# A nanobody against a barstar family protein

The surface this nanobody covers is formed by two helical stretches and the loops beside them, on a barstar family protein from Pseudomonadota. All structures and outcomes here come from a computer model, and real binding may differ.

Target sequence: MEELIKALYYLLWFPGYFGFNWDALYDCLRDLSWIPCQKIVLVHESLPRLPIDDLQVYLEILRDSVLDWVDDDRHEIEVVFRTIDRSVVESLLKN

Starting nanobody: EVQLVESGGGVVQPGGSLRLSCVASRILDDDTLMAWYRQTPGNQRDWLATILNESYIYYADSVKGRFTVSRDNAKNTVYLQMNSLRPEDTALYYCRDFKGNYWGQGTLVTVSS

Backbone model:
């Protein structure tokens, strides 16, 4: 968890008050006001090595963030996984 | 409704081995994500291992190198081979089916002299 959230913090230039937890990640991915680019693409070369329940939370945050920007043209989030990871992603998001 | 039945628990000395089985009431395939957890009294369930297929098998650090998860889809069964058992491995062990978020009733493992 810490390594994943830290990577996103640096890659996306999250605010200095960032709390390094799932709730803070959720809030930041729905804000993006400090990001000058309209489109953000999060490419996963492999699934994060997390306990399975934390991986599920992460994937749910990503899905919700993608969906929340659909009707807002200020930003767009696209999330990419390898084809080999499809079944795991679908299983964790199916419920 | 899916039913999951764990078995293979028992009493074993430190350093010993046990093989747990989880039999599902439905057909398991390579798209069915399954996991093993354990729980001690007063604590939340701890994730141990996840298996989808030969290419997706992951372990918690606490059991990596000692536990091996495998599956036999022809028998609708997932296994947990536990080696080098320690007293802190004493817990109720159960499997989880992510396709419908089902849990088994658990099988007790006691590691004690």
């Amino acid at each position: 968890m810490e390594e994943l959230i830290k990577a996103l913090y640096y890659l996306l230039w999250f605010p200095g008050y960032f709390g390094f937890n799932w709730d803070a990640l959720y809030d930041c991915l729905r804000d993006l006001s400090w990001i000058p680019c309209q489109k953000i693409v999060l490419v996963h070369e492999s699934l994060p090595r997390l306990p399975i329940d934390d991986l599920q939370v992460y994937l749910e945050i990503l899905r919700d963030s993608v969906l929340d920007w659909v009707d807002d043209d200020r930003h767009e989030i696209e999330v990419v996984f390898r084809t080999i990871d499809r079944s795991v992603v679908e299983s964790l998001l199916k419920n | 409704e899916v039913q999951l039945v764990e078995s293979g628990g028992g009493v074993v000395q430190p350093g010993g081995s046990l093989r747990l089985s989880c039999v599902a009431s439905r057909i398991l395939d390579d798209d069915t994500l399954m996991a093993w957890y354990r729980q001690t009294p007063g604590n939340q369930r701890d994730w141990l291992a996840t298996i989808l297929n030969e290419s997706y098998i992951y372990y918690a650090d606490s059991v990596k190198g000692r536990f091996t998860v495998s599956r036999d889809n022809a028998k609708n069964t997932v296994y947990l081979q536990m080696n080098s058992l320690r007293p802190e491995d004493t817990a109720l062990y159960y499997c989880r089916d992510f396709k419908g978020n089902y849990w088994g009733q658990g099988t007790l493992v006691t590691v004690s002299s």

Residues are numbered sequentially along each chain, not by an antibody scheme. One target helix presents I52 and D53, and the other S87, V88, S91 and L92. The nanobody meets them with its three binding loops, CDR1 to CDR3, and with framework residues Y37 and W47.

Every replacement is in the nanobody. Each step is built on and compared with the current lead, the best design up to that point.

## Contacts along the target helices

What does L33S do in CDR1, where leucine rests against target S91 and L92? Predicted binding is weaker, and the model cannot place the variant reliably. Serine is probably too small and polar to cover the target leucine.

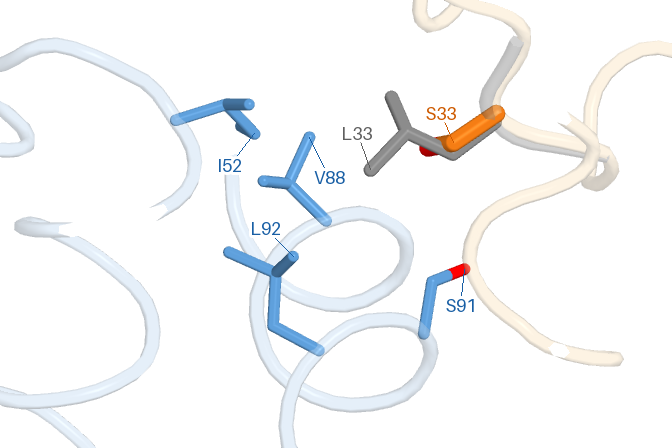
L33S overlaid on the earlier pose near target S91 and L92, with the old side chain gray, the new one orange and target residues blue. These views use one predicted model apiece and draw its polar contacts as dashes; a bond that most other predictions lack is treated as absent in the text.

How do D31Q, T50E and F98W fare together? D31 in CDR1 hydrogen-bonds to target S87, T50 in CDR2 touches target I52, and F98 in CDR3 contacts target I52 and L92. The trio underperforms in silico, with no dependable pose. A charge beside the nonpolar isoleucine may be costly, but the effects cannot be separated.

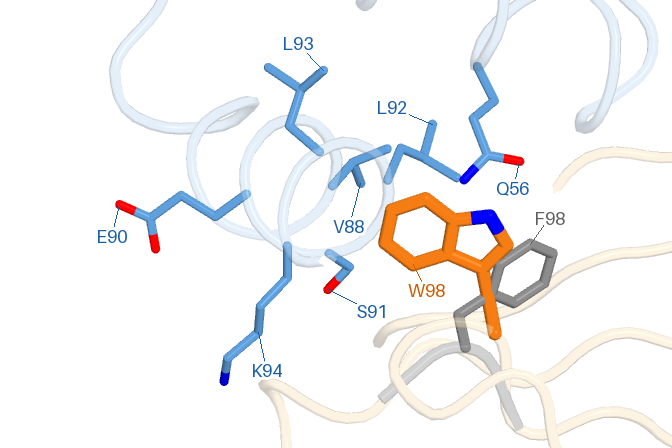
F98W overlaid on the earlier pose, near target Q56, S91 and L92.

What if F98R alone exchanges the ring lying on target I52 and L92 for arginine? The modelled interaction gets weaker. The variant's position is uncertain, but a charged side chain likely makes a poor partner for two hydrocarbon ones.

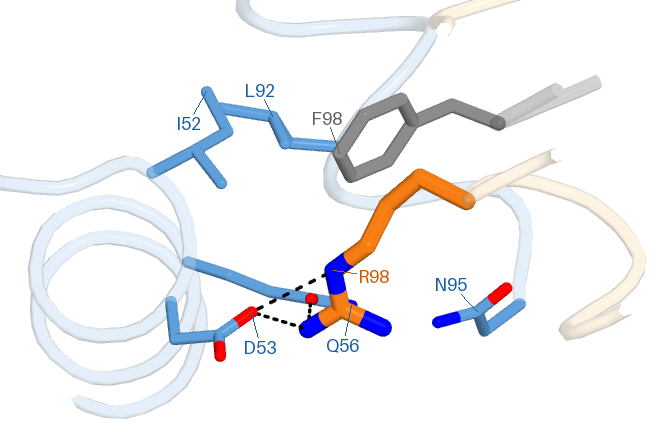
F98R with target I52, D53, Q56 and L92.

What comes of combining L52K, Y56I and K99W? In CDR2, L52 touches target S87 and Y56 touches target V88, while K99 in CDR3 sits near the like charge of target K94. The combination comes out behind in the prediction and finds no settled pose. Any relief of repulsion may be outweighed by disturbing CDR2.

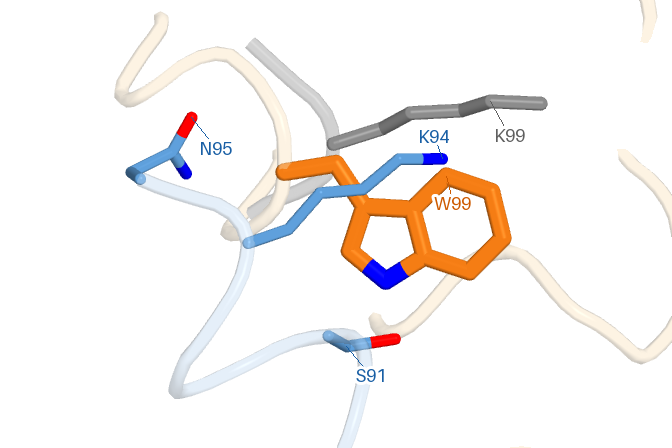
K99W overlaid on the earlier pose, near target S91, K94 and N95.

How does L52Y, which puts a phenol ring in place of the leucine against target S87, affect the design? It is inferior by the score. Without a trustworthy pose, the cause could be the ring's fit in this design or its polar hydroxyl.

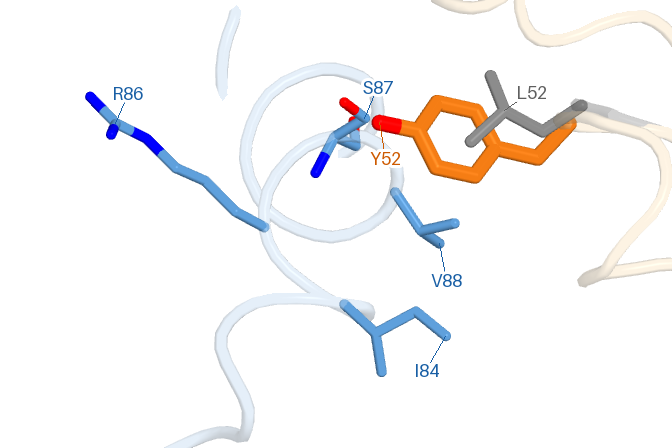
L52Y overlaid on the earlier pose, near target I84, S87 and V88.

What happens with L33N, at the leucine contacting target S91 and L92? Predicted binding weakens, and the docking is uncertain. Asparagine is close to leucine in size, so together with L33S this suggests that the site needs nonpolar surface.

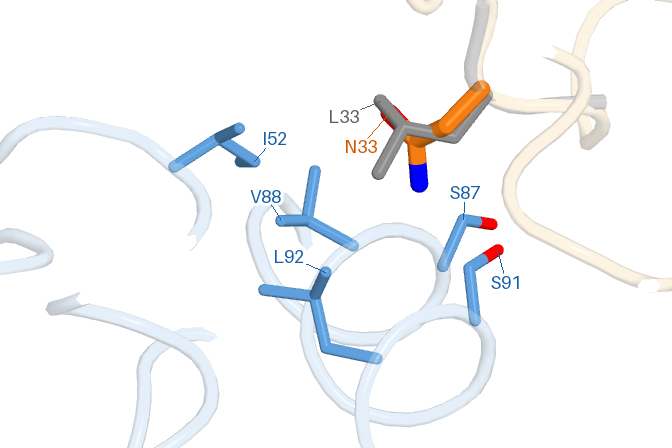
L33N overlaid on the earlier pose, near target V88, S91 and L92.

What does Y56L do to the tyrosine's contact with target V88? The variant underperforms in silico and cannot be positioned with confidence. Leucine is still hydrophobic, so the ring's reach or its hydroxyl may be what is missed.

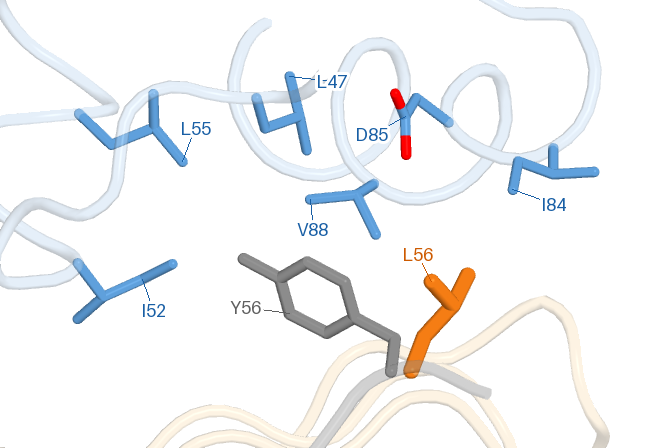
Y56L with target L47, D85 and V88.

What follows from R96E, at the CDR3 arginine that forms a salt bridge with target D53? The modelled interaction gets weaker, and no clear pose emerges. Reversing the charge presumably turns an attraction into repulsion between two carboxylates.

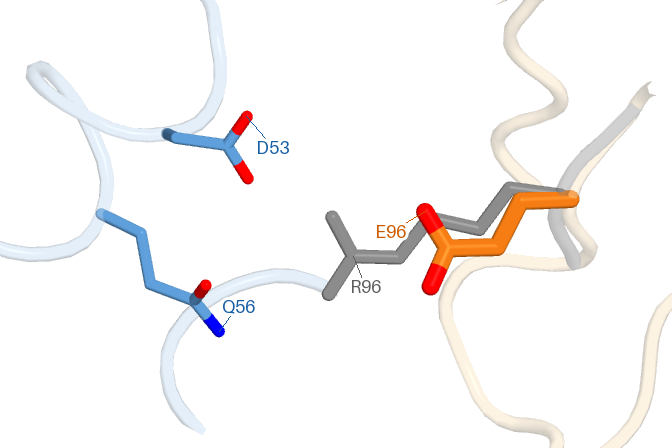
R96E overlaid on the earlier pose, near target D53 and Q56.

How does the design respond to S55P, Y56R and F98Q? S55 in CDR2 has no lasting target contact, Y56 lies on target V88, and F98 covers target I52 and L92. The result is inferior by the score, with its placement unresolved. Losing two aromatic contacts is a plausible cause, though proline may also distort the loop.

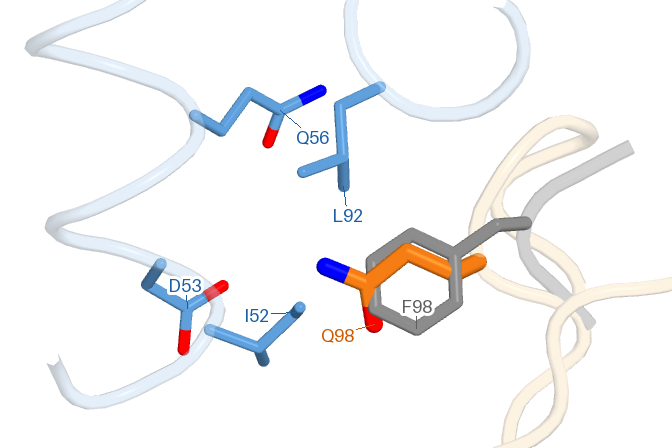
F98Q overlaid on the earlier pose, near target I52 and L92.

## CDR2 and the neighbouring loops

What is the effect of Y59D, at a CDR2 tyrosine with no steady hold on the target? It comes out ahead in the prediction and becomes the current lead. The aspartate makes no steady contact either, but nanobody Y58 now hydrogen-bonds to the backbone of target R49 and L50 and leans on L50. The benefit seems indirect, perhaps from letting this strand settle against the target loop.

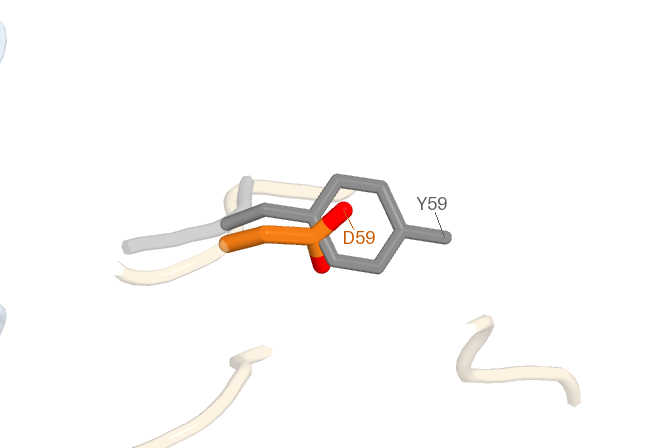
Y59D, with no target residue close enough to be drawn.

With D59 in place, what do S55K, Y58E and F98L bring? S55 remains free of the target, Y58 holds target R49 and L50, and F98 touches target I52 and L92. Predicted binding is weaker, and the model offers no firm arrangement. Rings disappear from two contact sites, and either loss could be responsible.

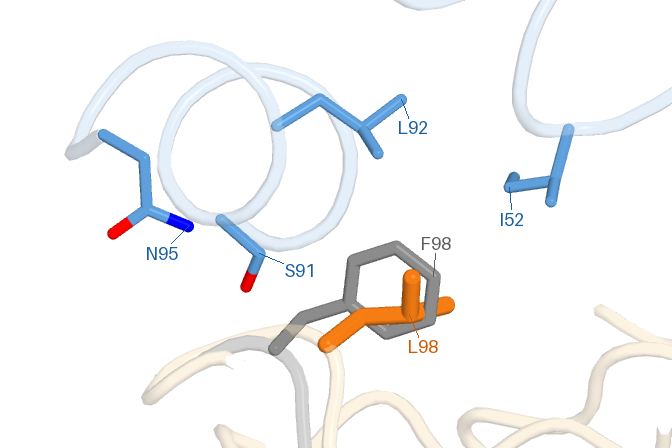
F98L with target I52, S91 and L92.

What about D31T, L33S and Y56K together? D31 hydrogen-bonds to target S87, L33 now touches target V88, S91 and L92, and Y56 also meets V88. The modelled interaction gets much weaker, leaving no credible pose. L33S was unfavorable alone, and lysine may further strip nonpolar cover from the target valine.

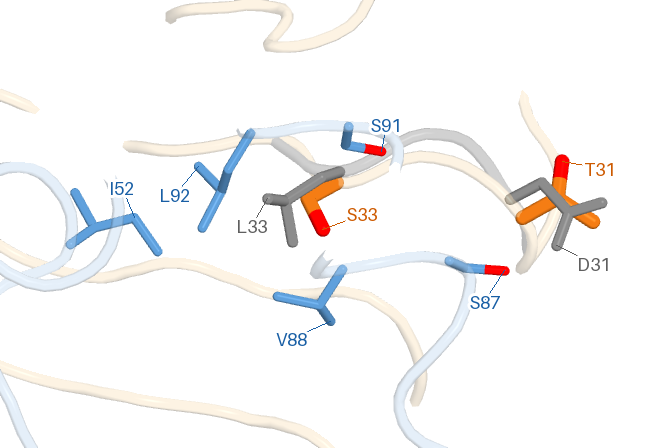
L33S and D31T overlaid on the earlier pose, near target S87, V88, S91 and L92.

How does F98W fare by itself, enlarging the ring on target I52 and L92? It falls far behind in the prediction, and its docking is unreliable. Tryptophan is still aromatic, so its bulk or shape probably suits this space less well than phenylalanine's.

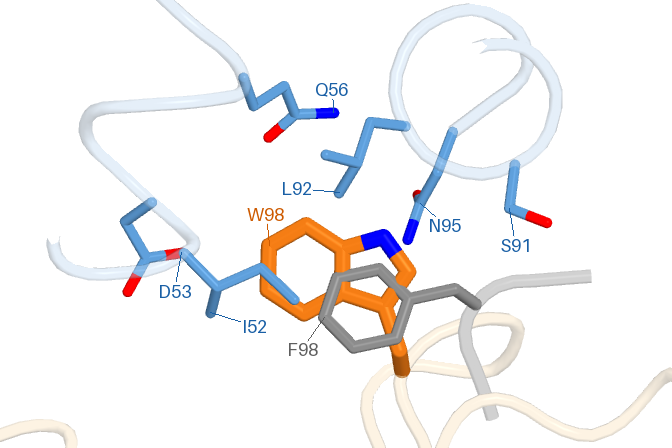
F98W with target I52, Q56 and L92.

## The face over target I52 and V88

What does T50W do at the small threonine touching target I52? Predicted binding is about the same, so the current lead stays. Tryptophan reaches both I52 and V88 on the target, while nanobody L52 gains contact with V88 and Y56 hydrogen-bonds to target D85. However, Y58 loses its bond to the target L50 backbone, and these changes may cancel.

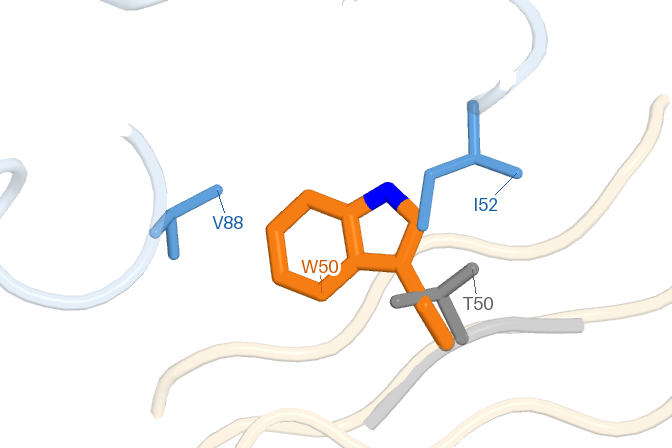
T50W with target I52 and V88.

What happens when L33F, T50W and K99R arrive together? L33 touches target V88, S91 and L92, T50 touches target I52, and K99 has no steady contact in this design. The combination outperforms the current lead in silico, and all three replacements are carried forward.

The pose shifts. F33 adds target I52 to the leucine's contacts. W50 lies against target I52, L55 and V88 and hydrogen-bonds to the target L50 backbone, while R99 bonds to the target S91 backbone. Nanobody D31 trades target S87 for a hydrogen bond to S91 and a salt bridge with K94. In the framework, W47 leaves target I52 and gains R49, and Y37 loses its hydrogen bond to target D53. The two larger rings may fill the nonpolar patch jointly, but no single replacement can be credited.

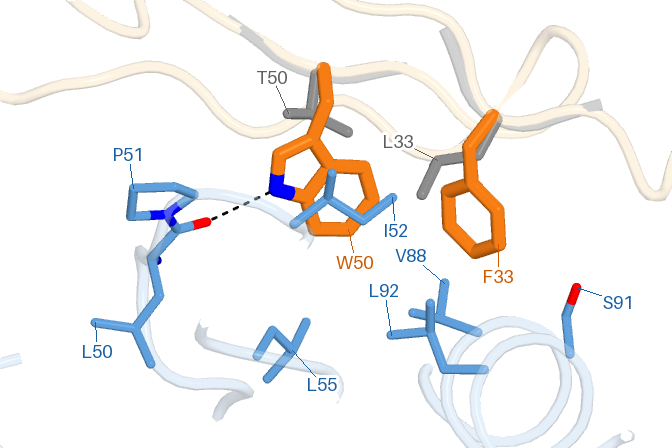
L33F and T50W, with the old binder overlaid on the new pose, near target I52, L55, V88 and L92.

How do F33Y, Y56V and Y58R affect this arrangement? F33 covers target I52, V88, S91 and L92. Y56 contacts target I84, D85 and V88, with hydrogen bonds to the backbone of the first two, and Y58 rests on target L47 and R49. The variant is far inferior by the score and has no convincing pose. A buried hydroxyl, a shortened side chain and a positive charge near target R49 are all possible causes.

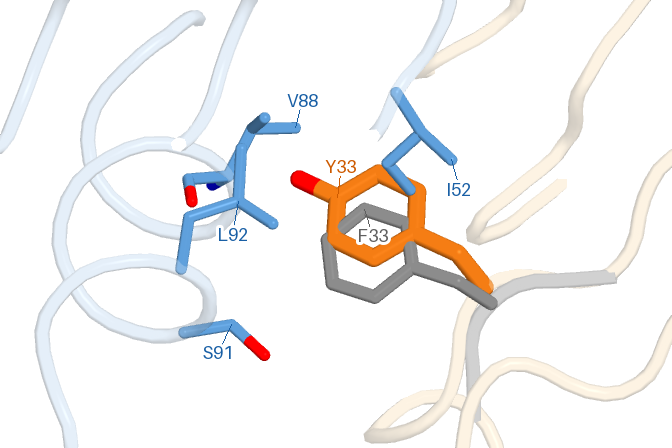
F33Y overlaid on the earlier pose, near target I52, V88, S91 and L92.

## CDR2 between the target loop and helix

What does Y58E do alone, replacing the ring against target L47 and R49 with an acid? Predicted binding is much weaker, and the pose is in doubt. Although glutamate could in principle pair with the arginine, the tyrosine's broad packing surface appears to matter more.

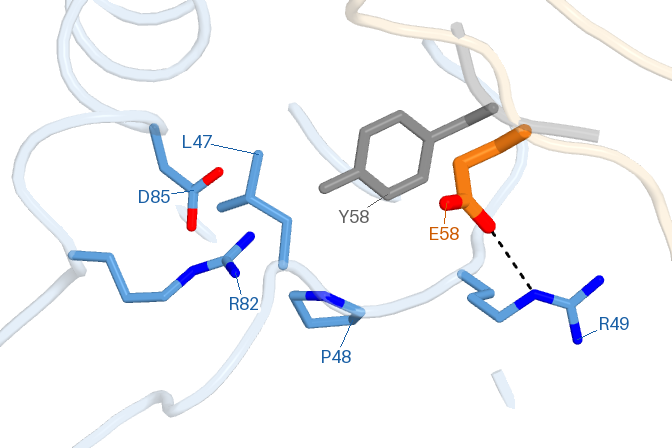
Y58E with target L47, P48 and R49.

What comes of L52F, at the leucine now touching target S87 and V88? The modelled interaction gets much stronger, and this variant becomes the current lead. Phenylalanine keeps both contacts and reaches target S91. Nanobody Y56 gains a hydrogen bond to target D85, and Y58 gains one to the target L47 backbone along with contact to P48. Meanwhile, W50 lets go of target V88 and Y56 of target I84.

The flat ring probably covers the helix more fully. The earlier L52Y differed in both its hydroxyl and its surrounding design, and either could explain the contrast.

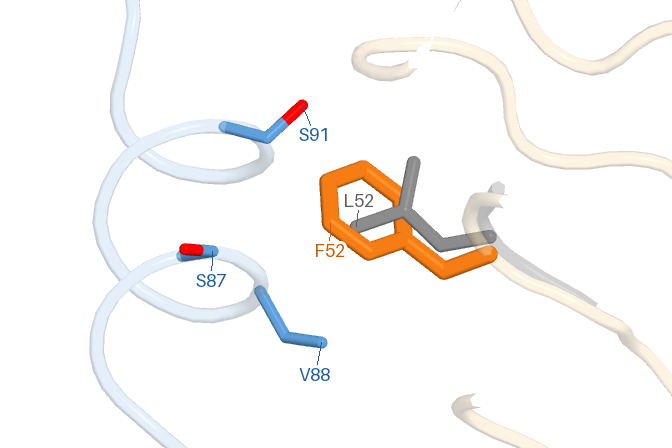
L52F with target S87, V88 and S91.

What if D59Y restores the original tyrosine, now that D59 forms a salt bridge and a backbone hydrogen bond with target R49? The variant underperforms by a wide margin in silico. Tyrosine makes no steady contact, and nanobody Y58 loses target P48, although Y56 regains its bond to the target I84 backbone. The aspartate likely anchors this strand to the target loop.

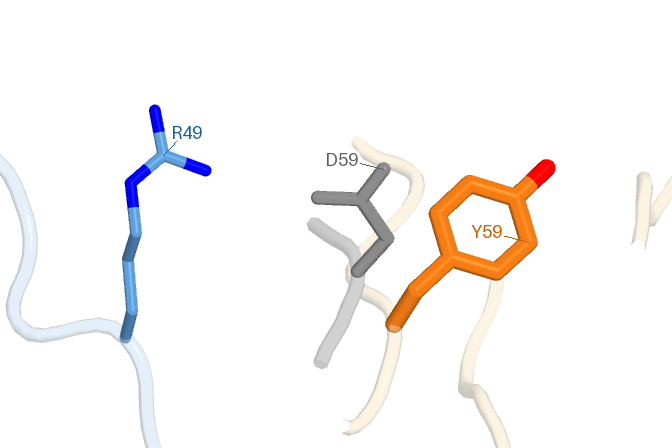
D59Y with target R49.

## What this target wants from a binder

The best design overall carries L33F, T50W, L52F, Y59D and K99R. Its predicted binding is much stronger than the starting nanobody's, and the modelled interface is moderately confident.

Final nanobody: EVQLVESGGGVVQPGGSLRLSCVASRILDDDTFMAWYRQTPGNQRDWLAWIFNESYIYDADSVKGRFTVSRDNAKNTVYLQMNSLRPEDTALYYCRDFRGNYWGQGTLVTVSS

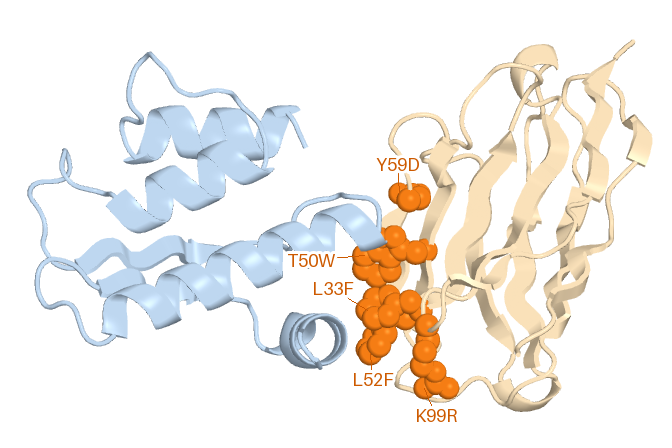
The whole final complex, with the target pale blue, the binder pale orange and side chains that differ from the start as orange spheres.

The predictions favor aromatic cover over the target's nonpolar patch of I52, L55, V88 and L92. Nanobody F33, W50, F52 and F98 provide it. Phenylalanine at 52 has direct support from a single replacement, whereas F33 and W50 helped only in a group with R99. At 98, phenylalanine is preferred to both tryptophan and arginine.

Beside that patch, the predictions favor tyrosines at nanobody positions 56 and 58, which combine packing with hydrogen bonds at target D85 and the L47 to R49 loop. Around the edge they favor complementary charges: nanobody D59 with target R49, and R96 with target D53. Nanobody D31 also pairs with target K94, though it was never changed alone.

The predictions argue against small polar residues at nanobody position 33, a charged or larger side chain at 98, leucine at 56, glutamate at 58 or 96, and tyrosine at 59. Even an acid next to target R49 is disfavored when it displaces a ring that fits there.